# Nanobody variants against CTP--molybdopterin cytidylyltransferase

The target was CTP--molybdopterin cytidylyltransferase from Rhodobacterales.

Target sequence: MSQTAILLLAAGASRRMRGRDKLLEPMGDRPLLRERAETCLRAGAGLTVAVLPPDTPARQSALDGLEIRIVVARDAGLGMAASIRAGIRALPPQVEAALLVLADMPELTSADLAAVLNAHDPTKPRICRGTAEDGRPGHPVLFPARLFPRLLELDGDEGARSLIEAERGNTRAVPLPGRRALTDLDTPEDWARWRKHHTL

Starting nanobody, numbered sequentially along the chain: QVQLVESGGGVVQPGRSLRLSCAASGFTGINIFMGWYRQAPGKQRELVASIFLRNDATNYADSVKGRFTISRDNSKNTMYLQMNSLKPEDTAVYYCAKYVWENGGFTKYWGQGTQVTVSS

Co-folded model of the target and the binder:
Amino acid sequence: MSQTAILLLAAGASRRMRGRDKLLEPMGDRPLLRERAETCLRAGAGLTVAVLPPDTPARQSALDGLEIRIVVARDAGLGMAASIRAGIRALPPQVEAALLVLADMPELTSADLAAVLNAHDPTKPRICRGTAEDGRPGHPVLFPARLFPRLLELDGDEGARSLIEAERGNTRAVPLPGRRALTDLDTPEDWARWRKHHTL
Amino acid sequence: QVQLVESGGGVVQPGRSLRLSCAASGFTGINIFMGWYRQAPGKQRELVASIFLRNDATNYADSVKGRFTISRDNSKNTMYLQMNSLKPEDTAVYYCAKYVWENGGFTKYWGQGTQVTVSS
């Protein structure tokens, strides 16, 4: 039985998409958010939680029919920390590690997520973190449950950056192919470049 | 009903030790975490140490690592904080906190606090 969870962080505003919701942009025949949720479900964690902002029925509809728990981050406008807190708060007691997955990173595969999940060592619980092939630290990031109280105290819009820095020296790197640990889609121009190279 | 009661605070000289205790009672949910927080005058409350109750995995703030030790006694439903090599900057009200999974989520409960003062 897997004692890990995935937190799909999908509560961010799409401010640089000029009125469009980047998580609803098409990825083939379905919205990005749905495609990312399906990728998370295939990674084999014991539980997948999607963290959404309030009042986003289109994002909720994109997840219809999936075996995924939806949690609303009521303070999502205050930054990434609120989304992480809401996700951690919803995890049941058997969860011993949580993988934080950003919904706007389209290149991470189920195998990449599984590789970081499988790096978790319950006898020596450390942050496990995806890196680019060249070693630059990126995403996704797995947090062992001993750090959940720290995650529950996060504040501001920096997310978990200060906690990860405090744990340097006690972090396991998980190299992932190419630059997929670093690639996100934030603007319409990013989407245009990405589609040109990926035959969507 | 649900109570967390801290004890063991006091006034000590720098370099000395104190041991804080937190007795928990009345809880019916699944115990997940317990921890110690502190709040110095004019500062925000900060997490000092925590323990994951399933396997006793611990976490400490950098400022206390190597000096403070969190532990617990399951038979007495009590958590401890051993504070060695105390410094004036450790002066604060120390709070016990407990995280319980209930009703589909975490609930955090607080004790009343105990004063620790480190001065010559």

All structures and binding effects here were predicted by computation, and none was measured.

## CDR1, CDR3 and the target's proline-bearing surface

The first variant was F33S+F106R. In CDR1, F33 lay against target A145, F148 and P149, while F106 in CDR3 rested on target R89 and shared a main-chain hydrogen bond with it. Predicted binding was reduced, so the starting design remained the current lead. The variant could not be placed reliably on the target, and the loss of either aromatic ring may have been responsible.

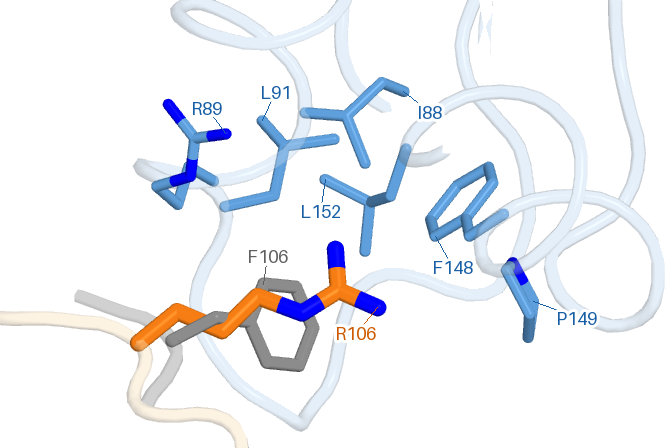
F106R is laid onto the earlier design's pose near target I88, R89 and L152, with the old side chain gray, the new one orange and the target's residues blue. Only one of the repeated predictions is pictured each time, with dashes for its possible hydrogen bonds; the text counts only contacts that most of the models share.

Y99F removed the hydroxyl from a CDR3 tyrosine that touched target L152 and hydrogen-bonded to E153. Predicted binding improved greatly, and this became the current lead. F99 kept the L152 contact without the hydrogen bond, and binder N59 gained a hydrogen bond to target R150. A purely nonpolar side chain probably suited the neighboring leucine better.

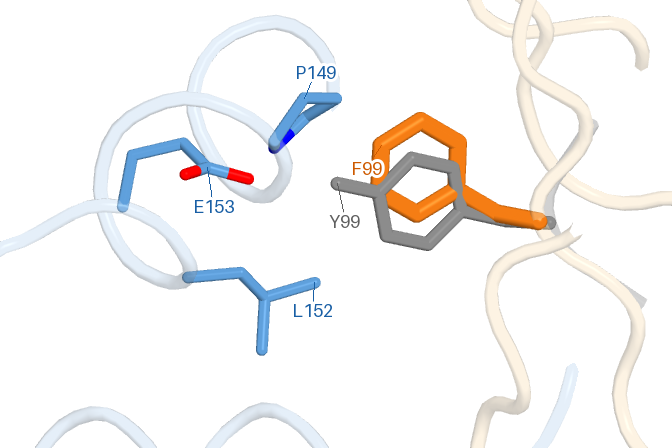
Y99F is shown beside target P149, L152 and E153.

I32W+S50V changed a CDR1 residue lying on target P93 and a CDR2 residue lying on P149. The pair sharply reduced predicted binding. No dependable complex emerged. Both replacements were bulkier, so crowding at either proline was a plausible cause.

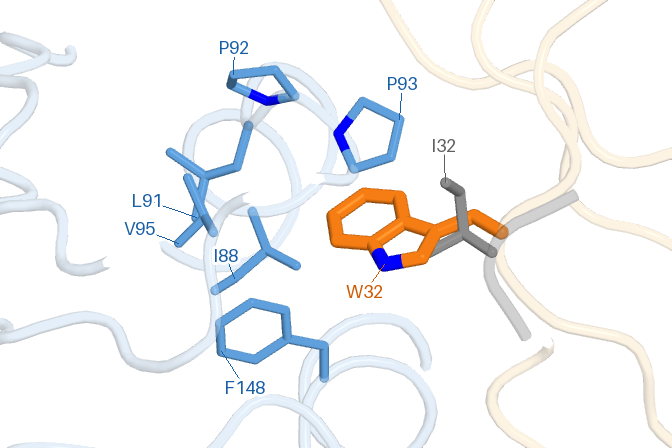
I32W is shown among target P92, P93, V95 and F148.

F33N put a small amide in place of the ring that covered target A145, F148 and P149. Predicted binding fell steeply. The model gave no trustworthy arrangement, but this single substitution suggested that the nonpolar patch needed more cover than asparagine could supply.

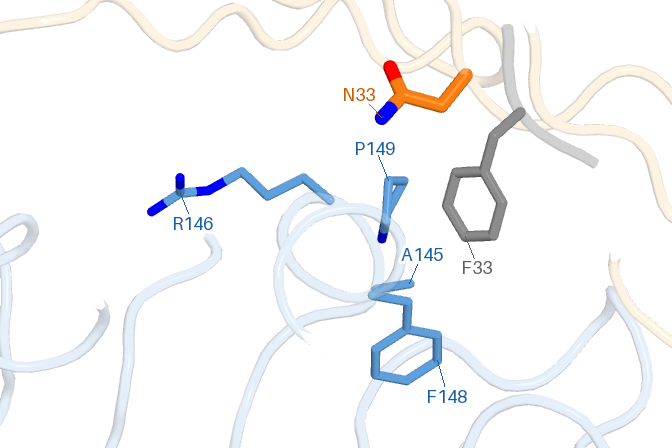
F33N is shown facing target A145, F148 and P149.

W101L+G105N altered CDR3, where W101 spanned target A90, L91, P92 and P93, and G105 only grazed R89. A large reduction in predicted binding followed, and the nanobody's position became uncertain. Leucine may have been too small to replace the indole, or the loop may have needed glycine's flexibility.

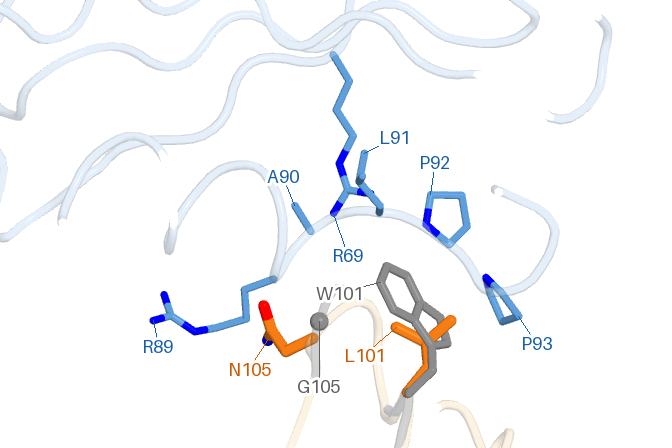
W101L+G105N is laid onto the earlier design's pose beside target R69 and R89 through P93.

## Around target E96 and L152

In R54K+F106Y, the CDR2 arginine being replaced had hydrogen-bonded to the backbone of target P93 and Q94 and formed a salt bridge with E96. Binder F106 had touched target I88 and R89. Predicted binding improved, and both substitutions entered the current lead. K54 kept the salt bridge and the Q94 bond, while Y106 kept the phenylalanine's contacts and also reached target L152. That extra reach may have helped, although neither substitution was tested alone.

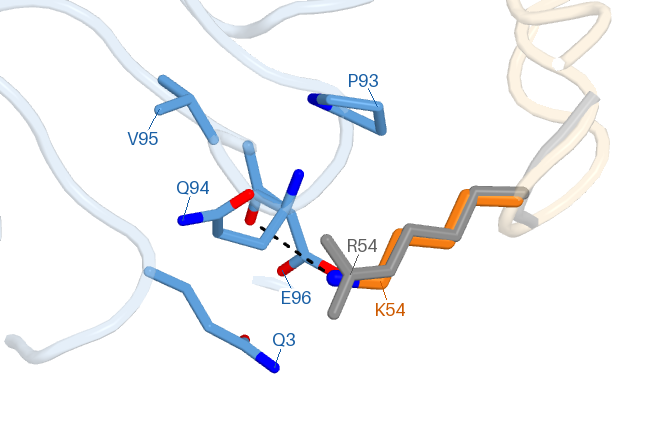
R54K is shown with target P93, Q94 and E96.

F99G removed the side chain that leaned on target L152. Predicted binding was greatly reduced, with no well-defined complex. Glycine probably left a gap over the leucine and may also have loosened CDR3.

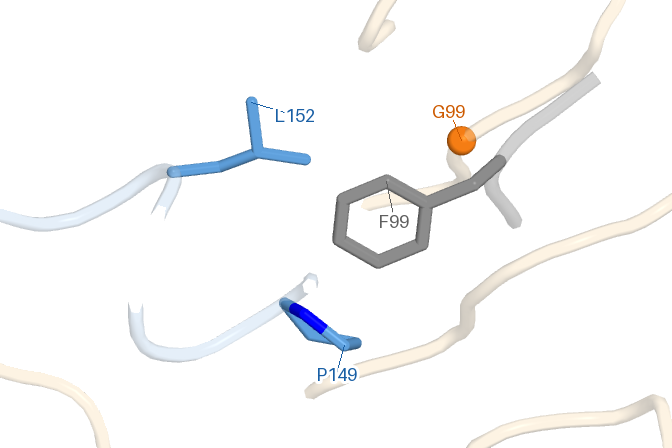
F99G is shown next to target P149 and L152.

I32R placed a long, positively charged side chain where isoleucine had touched target P93. This improved predicted binding and was carried forward. R32 still lay against P93 and added hydrogen bonds to the backbone of P93 and V95, while binder F52 picked up target R146. The likely advantage was that arginine could both cover the proline and reach the loop's carbonyls.

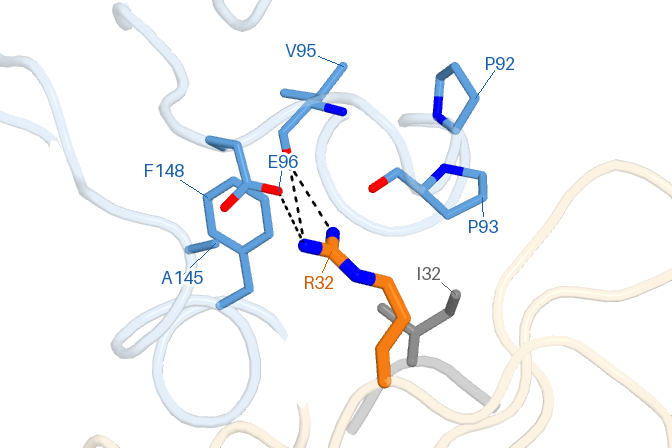
I32R is shown near target P93, V95 and E96.

F52D+F99I replaced two rings, one in CDR2 against target A145 and R146, the other against P149 and L152. Predicted binding improved, making this the current lead. I99 kept both nonpolar contacts, but D52 lost the ring's contacts and sat near the like charge of target E96. Binder R32 also lost its packing against P93, and framework Y37 and L47 lost, respectively, a hydrogen bond and a contact with target E153. These changes did not explain the gain.

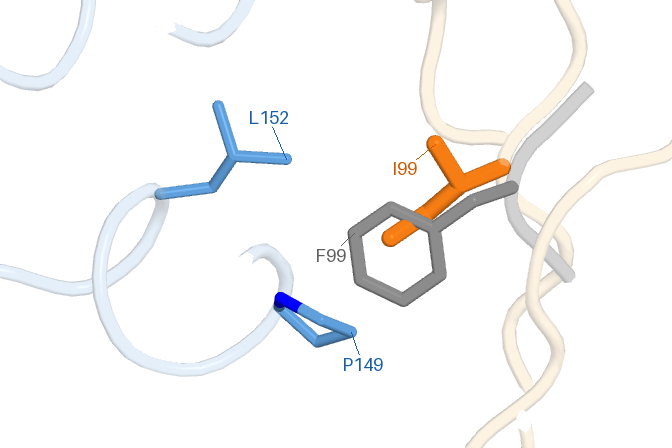
F99I is shown against target P149 and L152.

I99V+Y106D shortened the side chain on target P149 and L152 and put an acid in place of the ring on R89. Predicted binding dropped markedly, and no reliable binding geometry was found. Although aspartate can pair with arginine, any such attraction apparently failed to make up for the nonpolar surface lost at one or both positions.

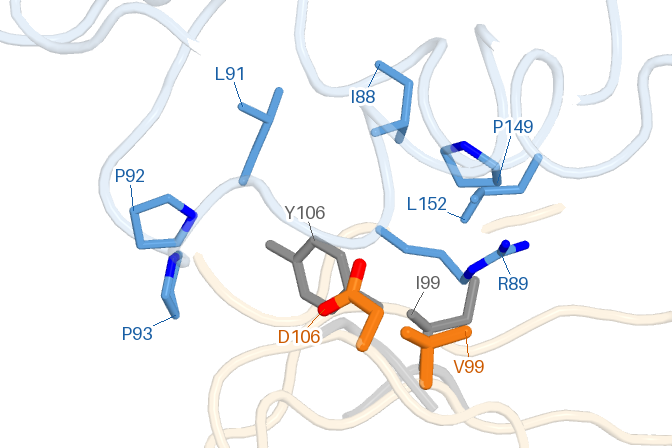
I99V+Y106D is shown with target I88, R89, P149 and L152.

## Along the target's helical stretch from A145 to R150

N59T changed a CDR2 residue that touched target L147 and R150 and hydrogen-bonded to R150 and E167. Predicted binding was essentially unchanged, and the current lead kept N59. Threonine retained only the packing against R150, and binder K54 lost its packing against target E96. The asparagine's hydrogen bonds therefore seemed to add little net benefit.

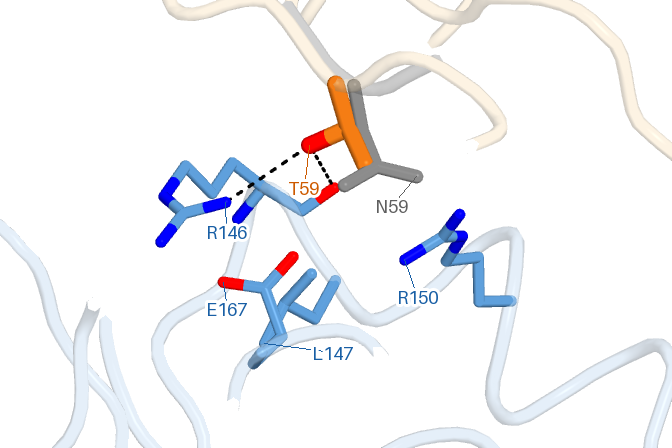
N59T is shown among target L147, R150 and E167.

R32Y+S50Y introduced two tyrosines. In the current lead, R32 bonded to the backbone of target P93 and V95 and formed a salt bridge with E96, while S50 sat against P149. Predicted binding was much reduced, and the complex could not be modelled with confidence. Losing arginine's polar contacts or crowding the proline could each have accounted for this.

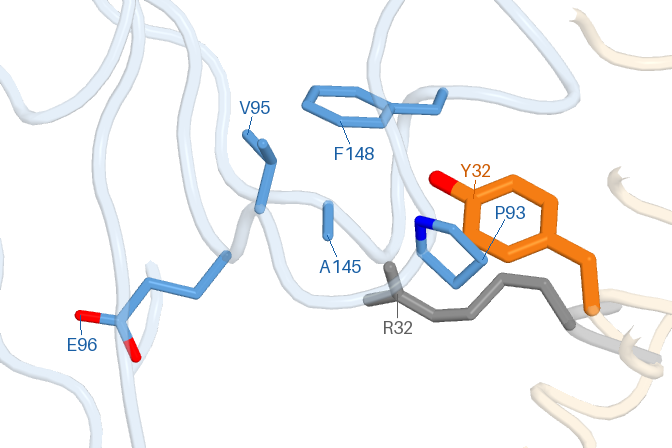
R32Y is shown beside target P93, V95 and E96.

I30T+F33Y added hydroxyls to two CDR1 positions, the first touching target P93 and the second A145, F148 and P149. Predicted binding stayed about the same, so neither was adopted. Both residues kept those contacts, Y33 added a hydrogen bond to the backbone of A145, and binder Y37 regained its bond to target E153. Preserving the ring at position 33 probably made that substitution tolerable.

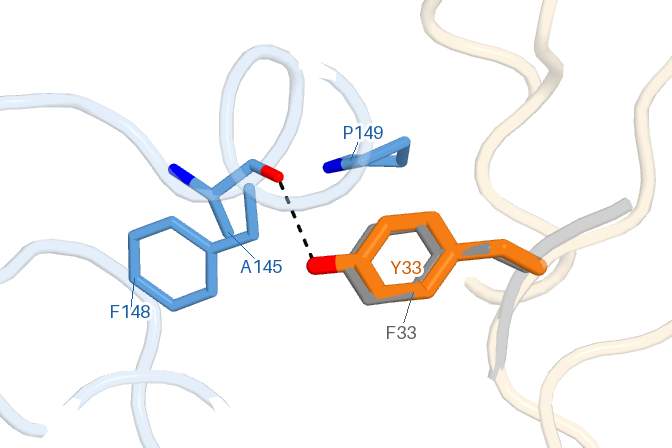
F33Y is shown over target A145, F148 and P149.

## The aromatic contacts of CDR3 and CDR1

T58D+W101M combined a CDR2 position that only brushed target R146 with the tryptophan covering A90 through P93. The result was a large reduction in predicted binding. D58 remained peripheral, while M101 reached only P92 and P93. New hydrogen bonds from binder Y37 to target E153 and from N55 to E96, and a contact between binder D62 and target A166, did not compensate. The lost indole surface was the likelier cause, though the pair did not isolate it.

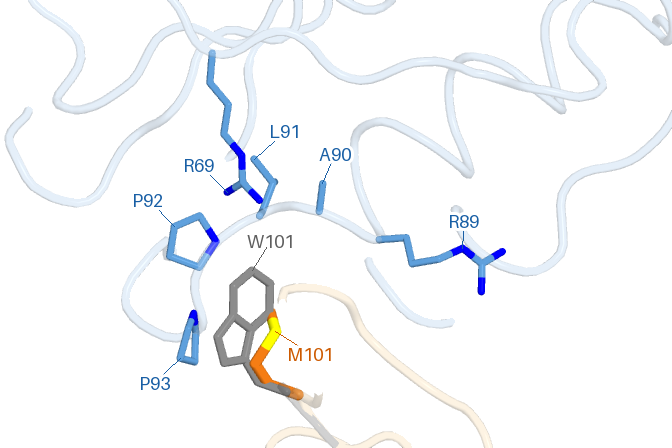
W101M is shown along target A90, L91, P92 and P93.

F33L exchanged the ring on target A145, F148 and P149 for a branched aliphatic group. Predicted binding was strongly reduced, leaving no credible placement. Taken with the asparagine and tyrosine variants, this suggested that the patch favored the size and flat face of a ring, and that hydrophobicity alone was insufficient.

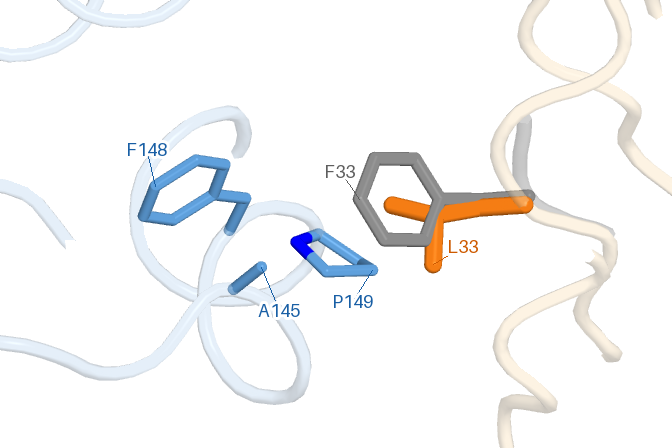
F33L is shown at target A145, F148 and P149.

F33M+Y106W put a flexible side chain on that same patch and enlarged the ring lying on target R89. Predicted binding fell far below that of the current lead, and the model was too uncertain to assign contacts. Losing the ring at position 33 fitted the earlier pattern, so tryptophan at 106 could not be judged separately.

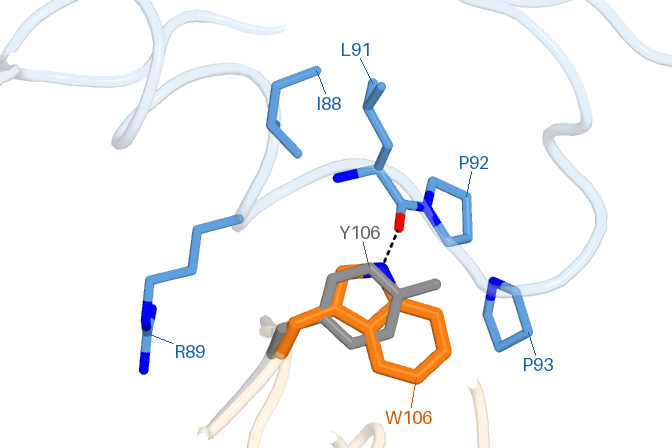
Y106W is shown near target I88, R89 and L91.

## The interface as a whole

The best design came from the F52D+F99I variant and differed from the start by I32R+F52D+R54K+Y99I+F106Y. Its predicted binding was greatly improved over the start, and its interface was modelled with confidence.

Final nanobody: QVQLVESGGGVVQPGRSLRLSCAASGFTGINRFMGWYRQAPGKQRELVASIDLKNDATNYADSVKGRFTISRDNSKNTMYLQMNSLKPEDTAVYYCAKIVWENGGYTKYWGQGTQVTVSS

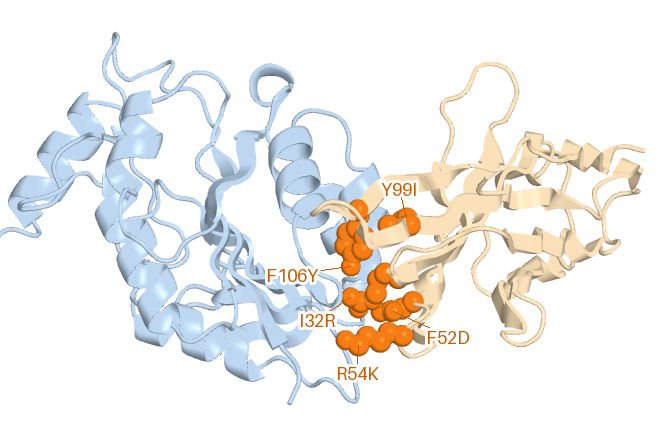
The whole final complex is shown with the target pale blue, the binder pale orange and the side chains that differ from the start as orange spheres.

The predictions favored a binder that covered the target's nonpolar surface around P93, P149 and L152. The clearest preferences were for a ring at binder position 33 and a substantial nonpolar side chain, phenylalanine or isoleucine, at 99. Paired substitutions also pointed to keeping tryptophan at 101, across target A90 through P93, and phenylalanine or tyrosine at 106, against R89.

Beside that core, the predictions favored arginine at 32, which reached the target loop's backbone and E96, and accommodated lysine at 54 near the same acid. Positions 30 and 59 tolerated threonine, and the separate value of D52 remained unknown.

The changes to avoid were removing the ring at 33, placing glycine or tyrosine at 99 and, less certainly, shrinking 101, putting a charge at 106, or combining a large aromatic at 32 with added bulk at 50. Extra hydrogen bonds alone were a poor guide to predicted binding.